# Changing a nanobody against a YceI family protein

The target, a YceI family protein from Exilibacterium tricleocarpae: MKASWIKRICAMVALVATAGTAAADWQLDPSQSALYFASVKSDTIGEIHAFKTISGTMTKDGQVELLIDLASVETSIPIRNSRMKDMLFEVAKFPQARVSAKVDYPRFNQLGAGESLTQALSIDLELHDRRQTLQTEVQAVKLAGDRILVTAVRPILLNTGDFGLTEGVEKLRAIVQLPSISPMVPITINLVFARHTAP

The starting nanobody: QVQLQESGGGLVQPGGSLRLSCAASGSIFGILAMGWYRQAPGKQREQVATIRMLGDTNYADSVKGRFTISRDNAKNTVYLQMNSLKPEDTAVYYCNAGVILKSGGLVDSWGQGTQVTVSS

Backbone model:
């Protein structure tokens, strides 16, 4: 009885005490989150597009990881959605954009409702066939219900040439007979993280 | 819904090498962090190495310089190259992954484990 009891207790304690790498403290709420990007055609005509499907987590060591489903691109024009998926993003080969960043977790976790902080971030972005590091600054605001809103303080600027997208942009330009499509893409984010309770 | 399958364990002499593999399968939208944990008889399970989605790694002090974790995102597979093995490395090695399901849920998935024995 004593040896059996000790073995059973040790086994249960070991199983309960070990948390996996997926022990996320926060999970992105996709219904309250948005990523928009702008395109500029013919030098002067701006249009706003979105990705509808974004997922992500923040762990207690401050790691933020986001997955963006590139097939969820929405431009309000169905043929343009199809063309961006097939010709620009090549979603059959590269279905997701992947984002990694590190935040100051103690500062994020200590926020009370209505409080905010600002942090400079290096964002690692894998998009298409390339990976680049982007510099930005985010504001985090603590919301009611144990949620955090994260926004970029300014638009994030992306050059399509840095991600191997030049050929795809040219294909899109040519098929609709535009004089130009800008390679510079402004991006805005509004991300809501909700507390995640791991089992 | 999600299965992690380890392979590559076995018996090896001190100073030898083994390479563990773990492939994830199922209704997967994406995989975040992946890692290897180990449990020796009578001890608690401990983290050995982890690797984030874009390649950031972390190692237990006891394995730094001897073990290398890597991943192939196209294959949903994580690897552990174990060099200069010691009798103290004898344990059951478990694969772990944070998985986002196609349904949107986040699950913390574990493999069943593979035995590594370093003869002494």
């Amino acid at each position: 009885m004593k040896a059996s009891w000790i073995k059973r207790i040790c086994a249960m304690v070991a199983l309960v005490a070990t948390a996996g790498t997926a022990a996320a403290d926060w999970q992105l709420d996709p219904s309250q989150s948005a990523l928009y990007f702008a395109s500029v055609k013919s030098d002067t005509i701006g249009e706003i597009h979105a990705f509808k499907t974004i997922s992500g987590t923040m762990t207690k060591d401050g790691q933020v990881e986001l997955l963006i489903d590139l097939a969820s691109v929405e431009t309000s024009i169905p043929i343009r959605n199809s063309r961006m998926k097939d010709m620009l993003f090549e979603v059959a080969k590269f279905p997701q954009a992947r984002v990694s960043a590190k935040v100051d977790y103690p500062r994020f976790n200590q926020l009370g409702a209505g409080e905010s902080l600002t942090q400079a971030l290096s964002i690692d972005l894998e998009l298409h066939d390339r990976r680049q590091t982007l510099q930005t600054e985010v504001q985090a605001v603590k919301l009611a219900g144990d949620r955090i809103l994260v926004t970029a303080v300014r638009p994030i600027l992306l050059n399509t040439g840095d991600f191997g997208l030049t050929e795809g942009v040219e294909k899109l330009r040519a098929i609709v007979q535009l004089p130009s499509i800008s390679p510079m893409v402004p991006i805005t984010i509004n991300l809501v993280f909700a507390r995640h309770t791991a089992p | 819904q999600v299965q992690l399958q380890e392979s590559g364990g076995g018996l090896v002499q001190p100073g030898g090498s083994l390479r563990l593999s773990c492939a994830a399968s199922g209704s997967i939208f994406g995989i975040l962090a992946m890692g290897w944990y180990r449990q020796a008889p009578g001890k608690q399970r401990e983290q050995v190495a982890t690797i984030r989605m874009l390649g950031d790694t972390n190692y237990a002090d006891s394995v730094k310089g001897r073990f290398t974790i890597s991943r192939d995102n196209a294959k949903n597979t994580v690897y552990l190259q174990m060099n200069s093995l010691k009798p103290e490395d004898t344990a059951v090695y478990y694969c772990n992954a944070g998985v986002i399901l196609k349904s949107g849920g986040l699950v913390d998935s574990w493999g069943q484990g593979t035995q590594v024995t370093v003869s002494s």

The site lies mostly on target strands, around T57, E65, L67 and R98. Numbering is sequential along each chain, without antibody conventions. All structures and shifts in binding here are predicted, not measured.

## G30->Y

Q: Binder G30, in CDR1, grazes target L67 and Q96. True or false: G30->Y is predicted to bind less tightly than the starting design.

A: True, by a wide margin. No reliable pose emerges, perhaps because the loop needs glycine's flexibility or lacks room for a ring.

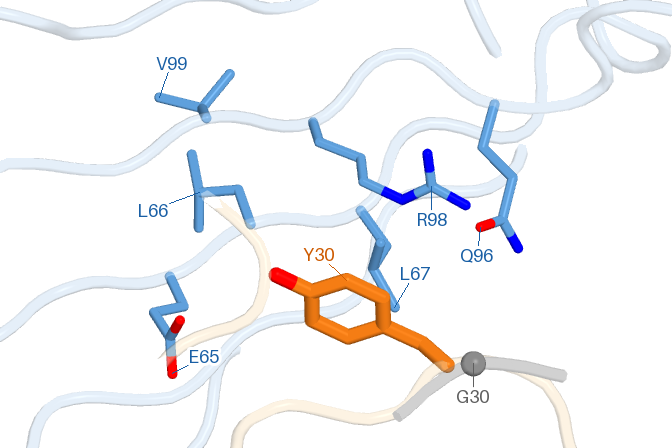
G30->Y laid onto the earlier pose near target L67 and Q96, with the old side chain gray, the new orange and target residues blue. These views use one predicted model apiece and draw its polar contacts as dashes; the text counts only contacts that most of the models share.

## M34->I

Q: Binder M34, in CDR1, only brushes target T21. Could M34->I boost predicted affinity?

A: No, it likely reduces it, and the pose becomes uncertain. So faint a contact does not explain this. The start remains the running best.

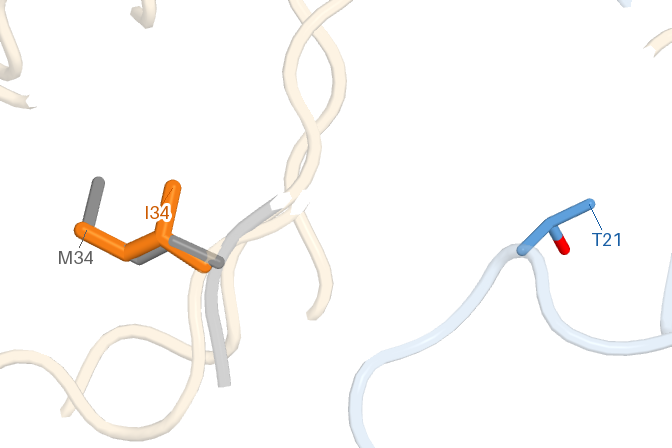
M34->I with target T21.

## M53->A

Q: Binder M53, in CDR2, lies against target E65, L67 and R98, its backbone hydrogen-bonding to E65. Is M53->A a predicted gain, loss or wash?

A: A large loss, with no dependable pose. Alanine is probably too short to cover that surface.

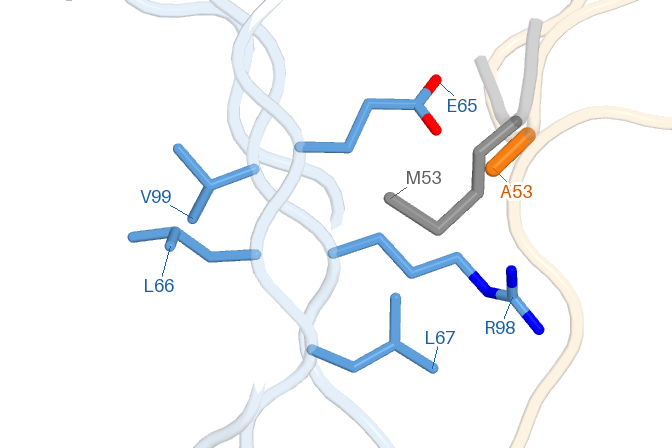
M53->A with target E65, L67 and R98.

## N96->R

Q: Binder N96, in CDR3, touches target G20 and hydrogen-bonds to T21. Does N96->R give the target a stronger predicted partner?

A: No, a roughly equivalent one, so the change is not kept. Arginine skims target A22 and A23, while binder L32 leaves target L67, binder R52 leaves target E65, and binder D56 moves away from the like-charged target D124. The T21 bonds appear dispensable.

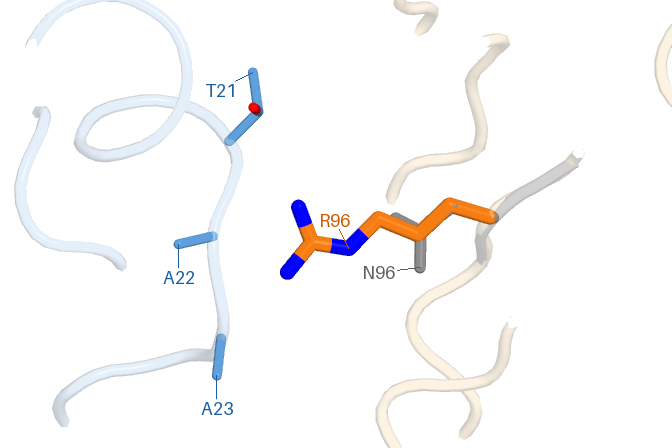
N96->R with target T21, A22 and A23, the old binder laid onto the new pose.

## F29->P

Q: Binder F29, in CDR1, rests on target L67 and D69, its backbone hydrogen-bonding to Q96. Does F29->P hurt predicted binding?

A: Yes, badly, and no trustworthy pose remains. Proline removes the aromatic ring and constrains the backbone, and either could matter.

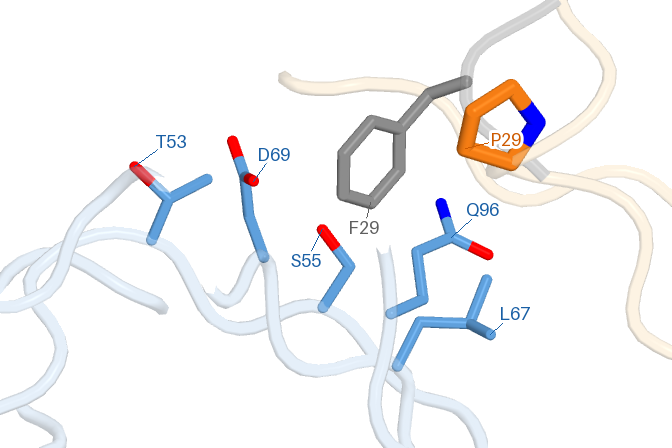
F29->P laid onto the earlier pose near target L67, D69 and Q96.

## I100->S

Q: Binder I100, in CDR3, presses against target S55. True or false: I100->S is predicted to bind less tightly than the running best.

A: False; it is predicted to bind far more tightly and becomes the running best. Serine hydrogen-bonds to target S55 and the pose shifts, bringing binder L32 onto target G56 and binder D56 away from target D124. A small polar side chain probably lets the binder settle more comfortably.

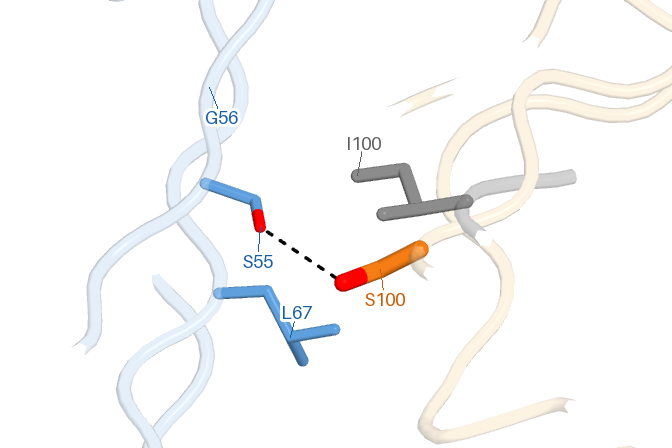
I100->S with target S55, G56 and L67.

## G30->W/S100->D

Q: Binder G30 lightly touches target L67 and Q96, and binder S100 hydrogen-bonds to target S55. Could G30->W/S100->D raise predicted affinity?

A: No, it likely falls sharply, and the binder cannot be placed reliably. Tryptophan may repeat tyrosine's trouble at position 30, but the changes cannot be judged separately.

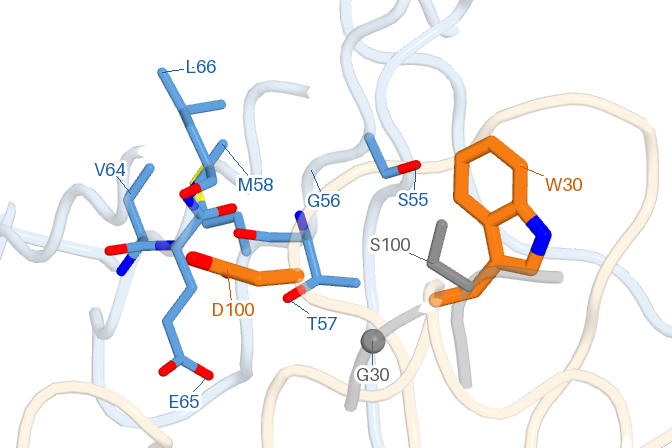
G30->W/S100->D laid onto the earlier pose near target S55, T57 and E65.

## S100->T

Q: Binder S100 hydrogen-bonds to target S55. Is S100->T alone a predicted gain, loss or wash?

A: A large loss, so serine stays. Threonine keeps the hydrogen bond, so the contacts do not explain it. Like isoleucine, it branches next to the backbone, which may fit poorly here.

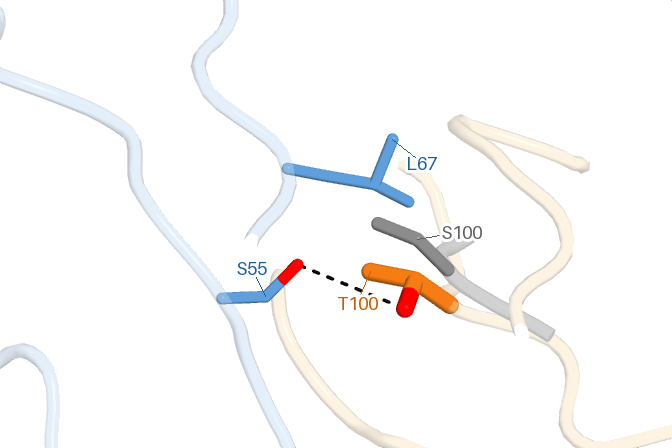
S100->T with target S55 and L67.

## R52->Q

Q: Binder R52, in CDR2, forms a salt bridge with target D61, hydrogen-bonds to T59 and lies along Q63 and E65. Does R52->Q make a stronger predicted partner?

A: Yes, and it becomes the running best. Glutamine stays against target Q63 and E65 and hydrogen-bonds to target Q63 and S100. The gain comes despite the lost salt bridge and binder D56 nearing target D124 again. A shorter polar side chain may suit this spot better.

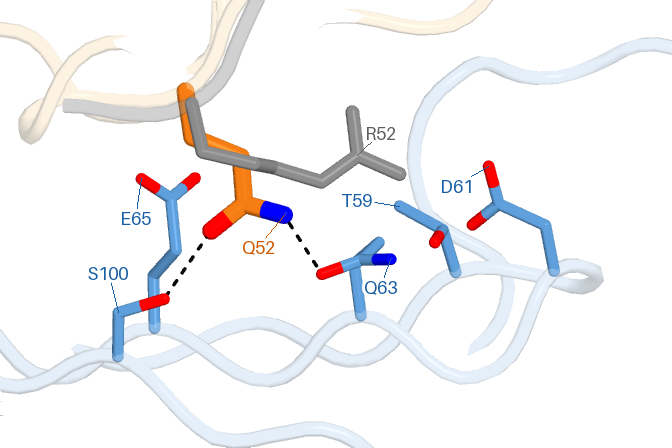
R52->Q with target T59, D61, Q63, E65 and S100.

## G35->Q/Q52->H

Q: Binder G35, in CDR1, has no lasting target contact, while binder Q52 touches target Q63 and E65 and hydrogen-bonds to target Q63 and S100. Does G35->Q/Q52->H hurt predicted binding?

A: No, it helps, and both changes join the running best. Glutamine 35 just reaches target T59. Histidine sits against target T59, Q63 and E65 and hydrogen-bonds to D61 and E65, while binder D56 now touches and hydrogen-bonds to target Q63. Histidine plausibly suits these acidic neighbours, but neither change can be credited alone.

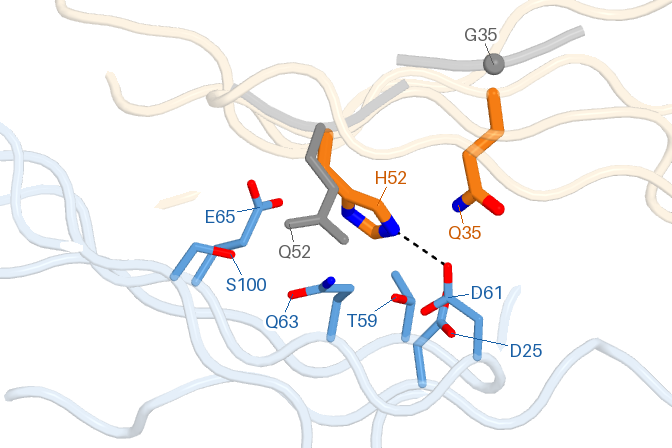
G35->Q/Q52->H with target T59, D61, Q63 and E65.

## D108->Y

Q: Binder D108, in CDR3, touches and hydrogen-bonds to target H196. True or false: D108->Y is predicted to bind less tightly than the running best.

A: True, so aspartate stays. Tyrosine spreads over target D25, T57 and H196 and hydrogen-bonds to the W26 backbone. Binder Q35 and L106 also gain contacts, though binder D56 no longer nestles against target Q63. The additions apparently fail to repay the lost H196 bond.

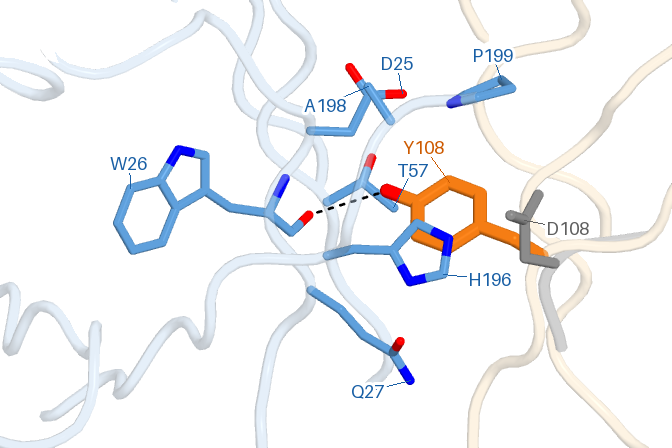
D108->Y with target D25, W26, T57 and H196.

## L54->S

Q: Binder L54, in CDR2, sits among target R98, S100, D124, E126 and R131, its backbone hydrogen-bonding to R131. Could L54->S boost predicted affinity?

A: No, it likely lowers it greatly. Serine hydrogen-bonds to target Q63 and, through its backbone, E65, while binder A33 and H52 lose their bonds to E65. Leucine probably anchors the loop against the carbon stems of those charged target side chains.

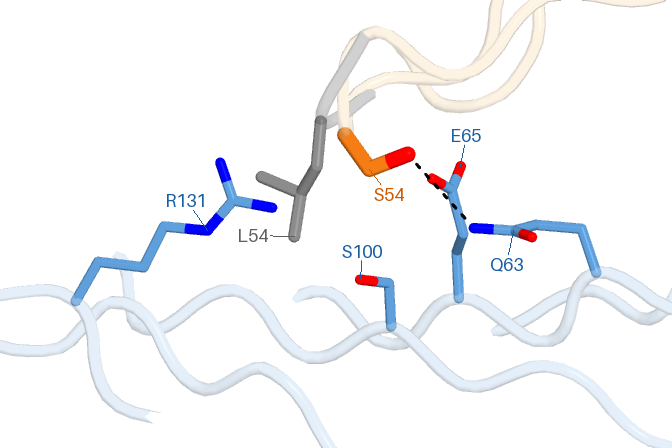
L54->S with target Q63, E65, S100 and R131, the old binder laid onto the new pose.

## L32->F

Q: Binder L32, in CDR1, fits against target G56, T57, E65 and L67. Is L32->F a predicted gain, loss or wash?

A: A large loss, with no credible pose. The rigid ring is probably too bulky for leucine's space.

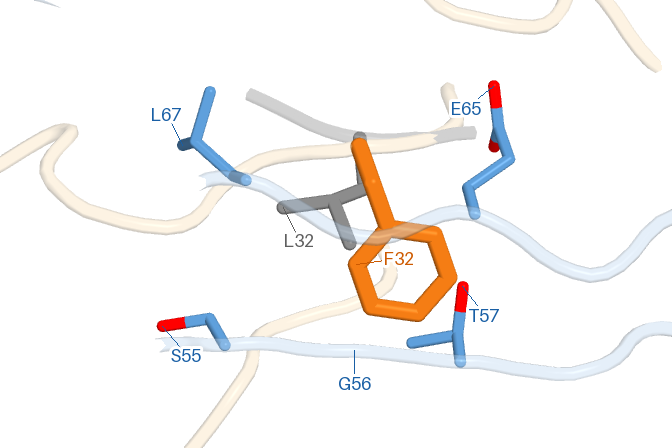
L32->F laid onto the earlier pose near target G56, T57, E65 and L67.

## N58->E

Q: Binder N58, in CDR2, leans on target D61. Does N58->E give the target a stronger predicted partner?

A: No, a weaker one, so asparagine stays. Glutamate still touches D61, and the like charges probably repel. Binder D56 also loses its packing against target Q63.

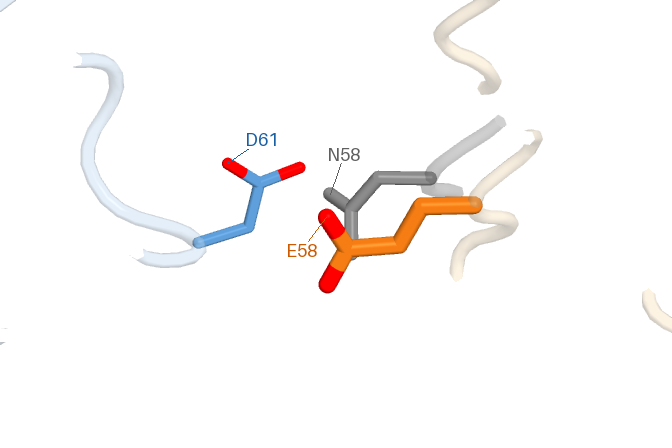
N58->E with target D61.

## F29->N

Q: Binder F29 now covers target L67, D69, P95 and Q96, its backbone hydrogen-bonding to Q96. Does F29->N hurt predicted binding?

A: Yes, severely. The backbone bond survives but the packing disappears. Together with the proline result, this suggests the ring itself matters.

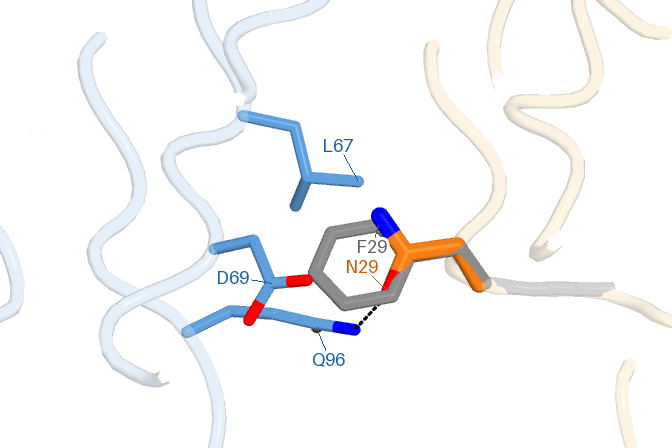
F29->N with target L67, D69 and Q96, the old binder laid onto the new pose.

## What this target wants

The overall best carries G35->Q/R52->H/I100->S and is predicted to bind far better than the start, with a confidently modelled interface.

Its sequence: QVQLQESGGGLVQPGGSLRLSCAASGSIFGILAMQWYRQAPGKQREQVATIHMLGDTNYADSVKGRFTISRDNAKNTVYLQMNSLKPEDTAVYYCNAGVSLKSGGLVDSWGQGTQVTVSS

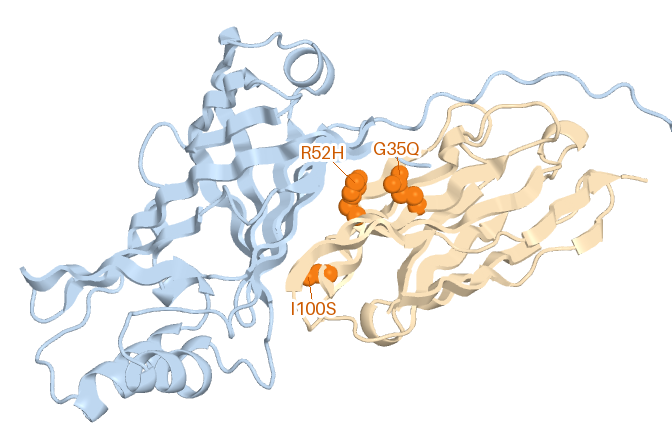
The final complex, target pale blue and binder pale orange, with side chains that differ from the start as orange spheres.

The predictions favor a hydrophobic core of binder F29, L32 and M53 around target L67, with binder L54 reaching target R98 and R131. They favor an aromatic ring at 29, leucine's size at 32, and substantial nonpolar side chains at 53 and 54.

Around that core, they favor compact polar binder residues: serine at 100 facing target S55, aspartate at 108 facing target H196, and glutamine or histidine at 52 near target Q63 and E65, with histidine tested only alongside binder Q35.

They disfavor large rings at binder positions 30, 32 and 108, branched side chains at 100, isoleucine at 34, and negative charge at 58 beside target D61. Extra contacts alone do not ensure better predicted binding.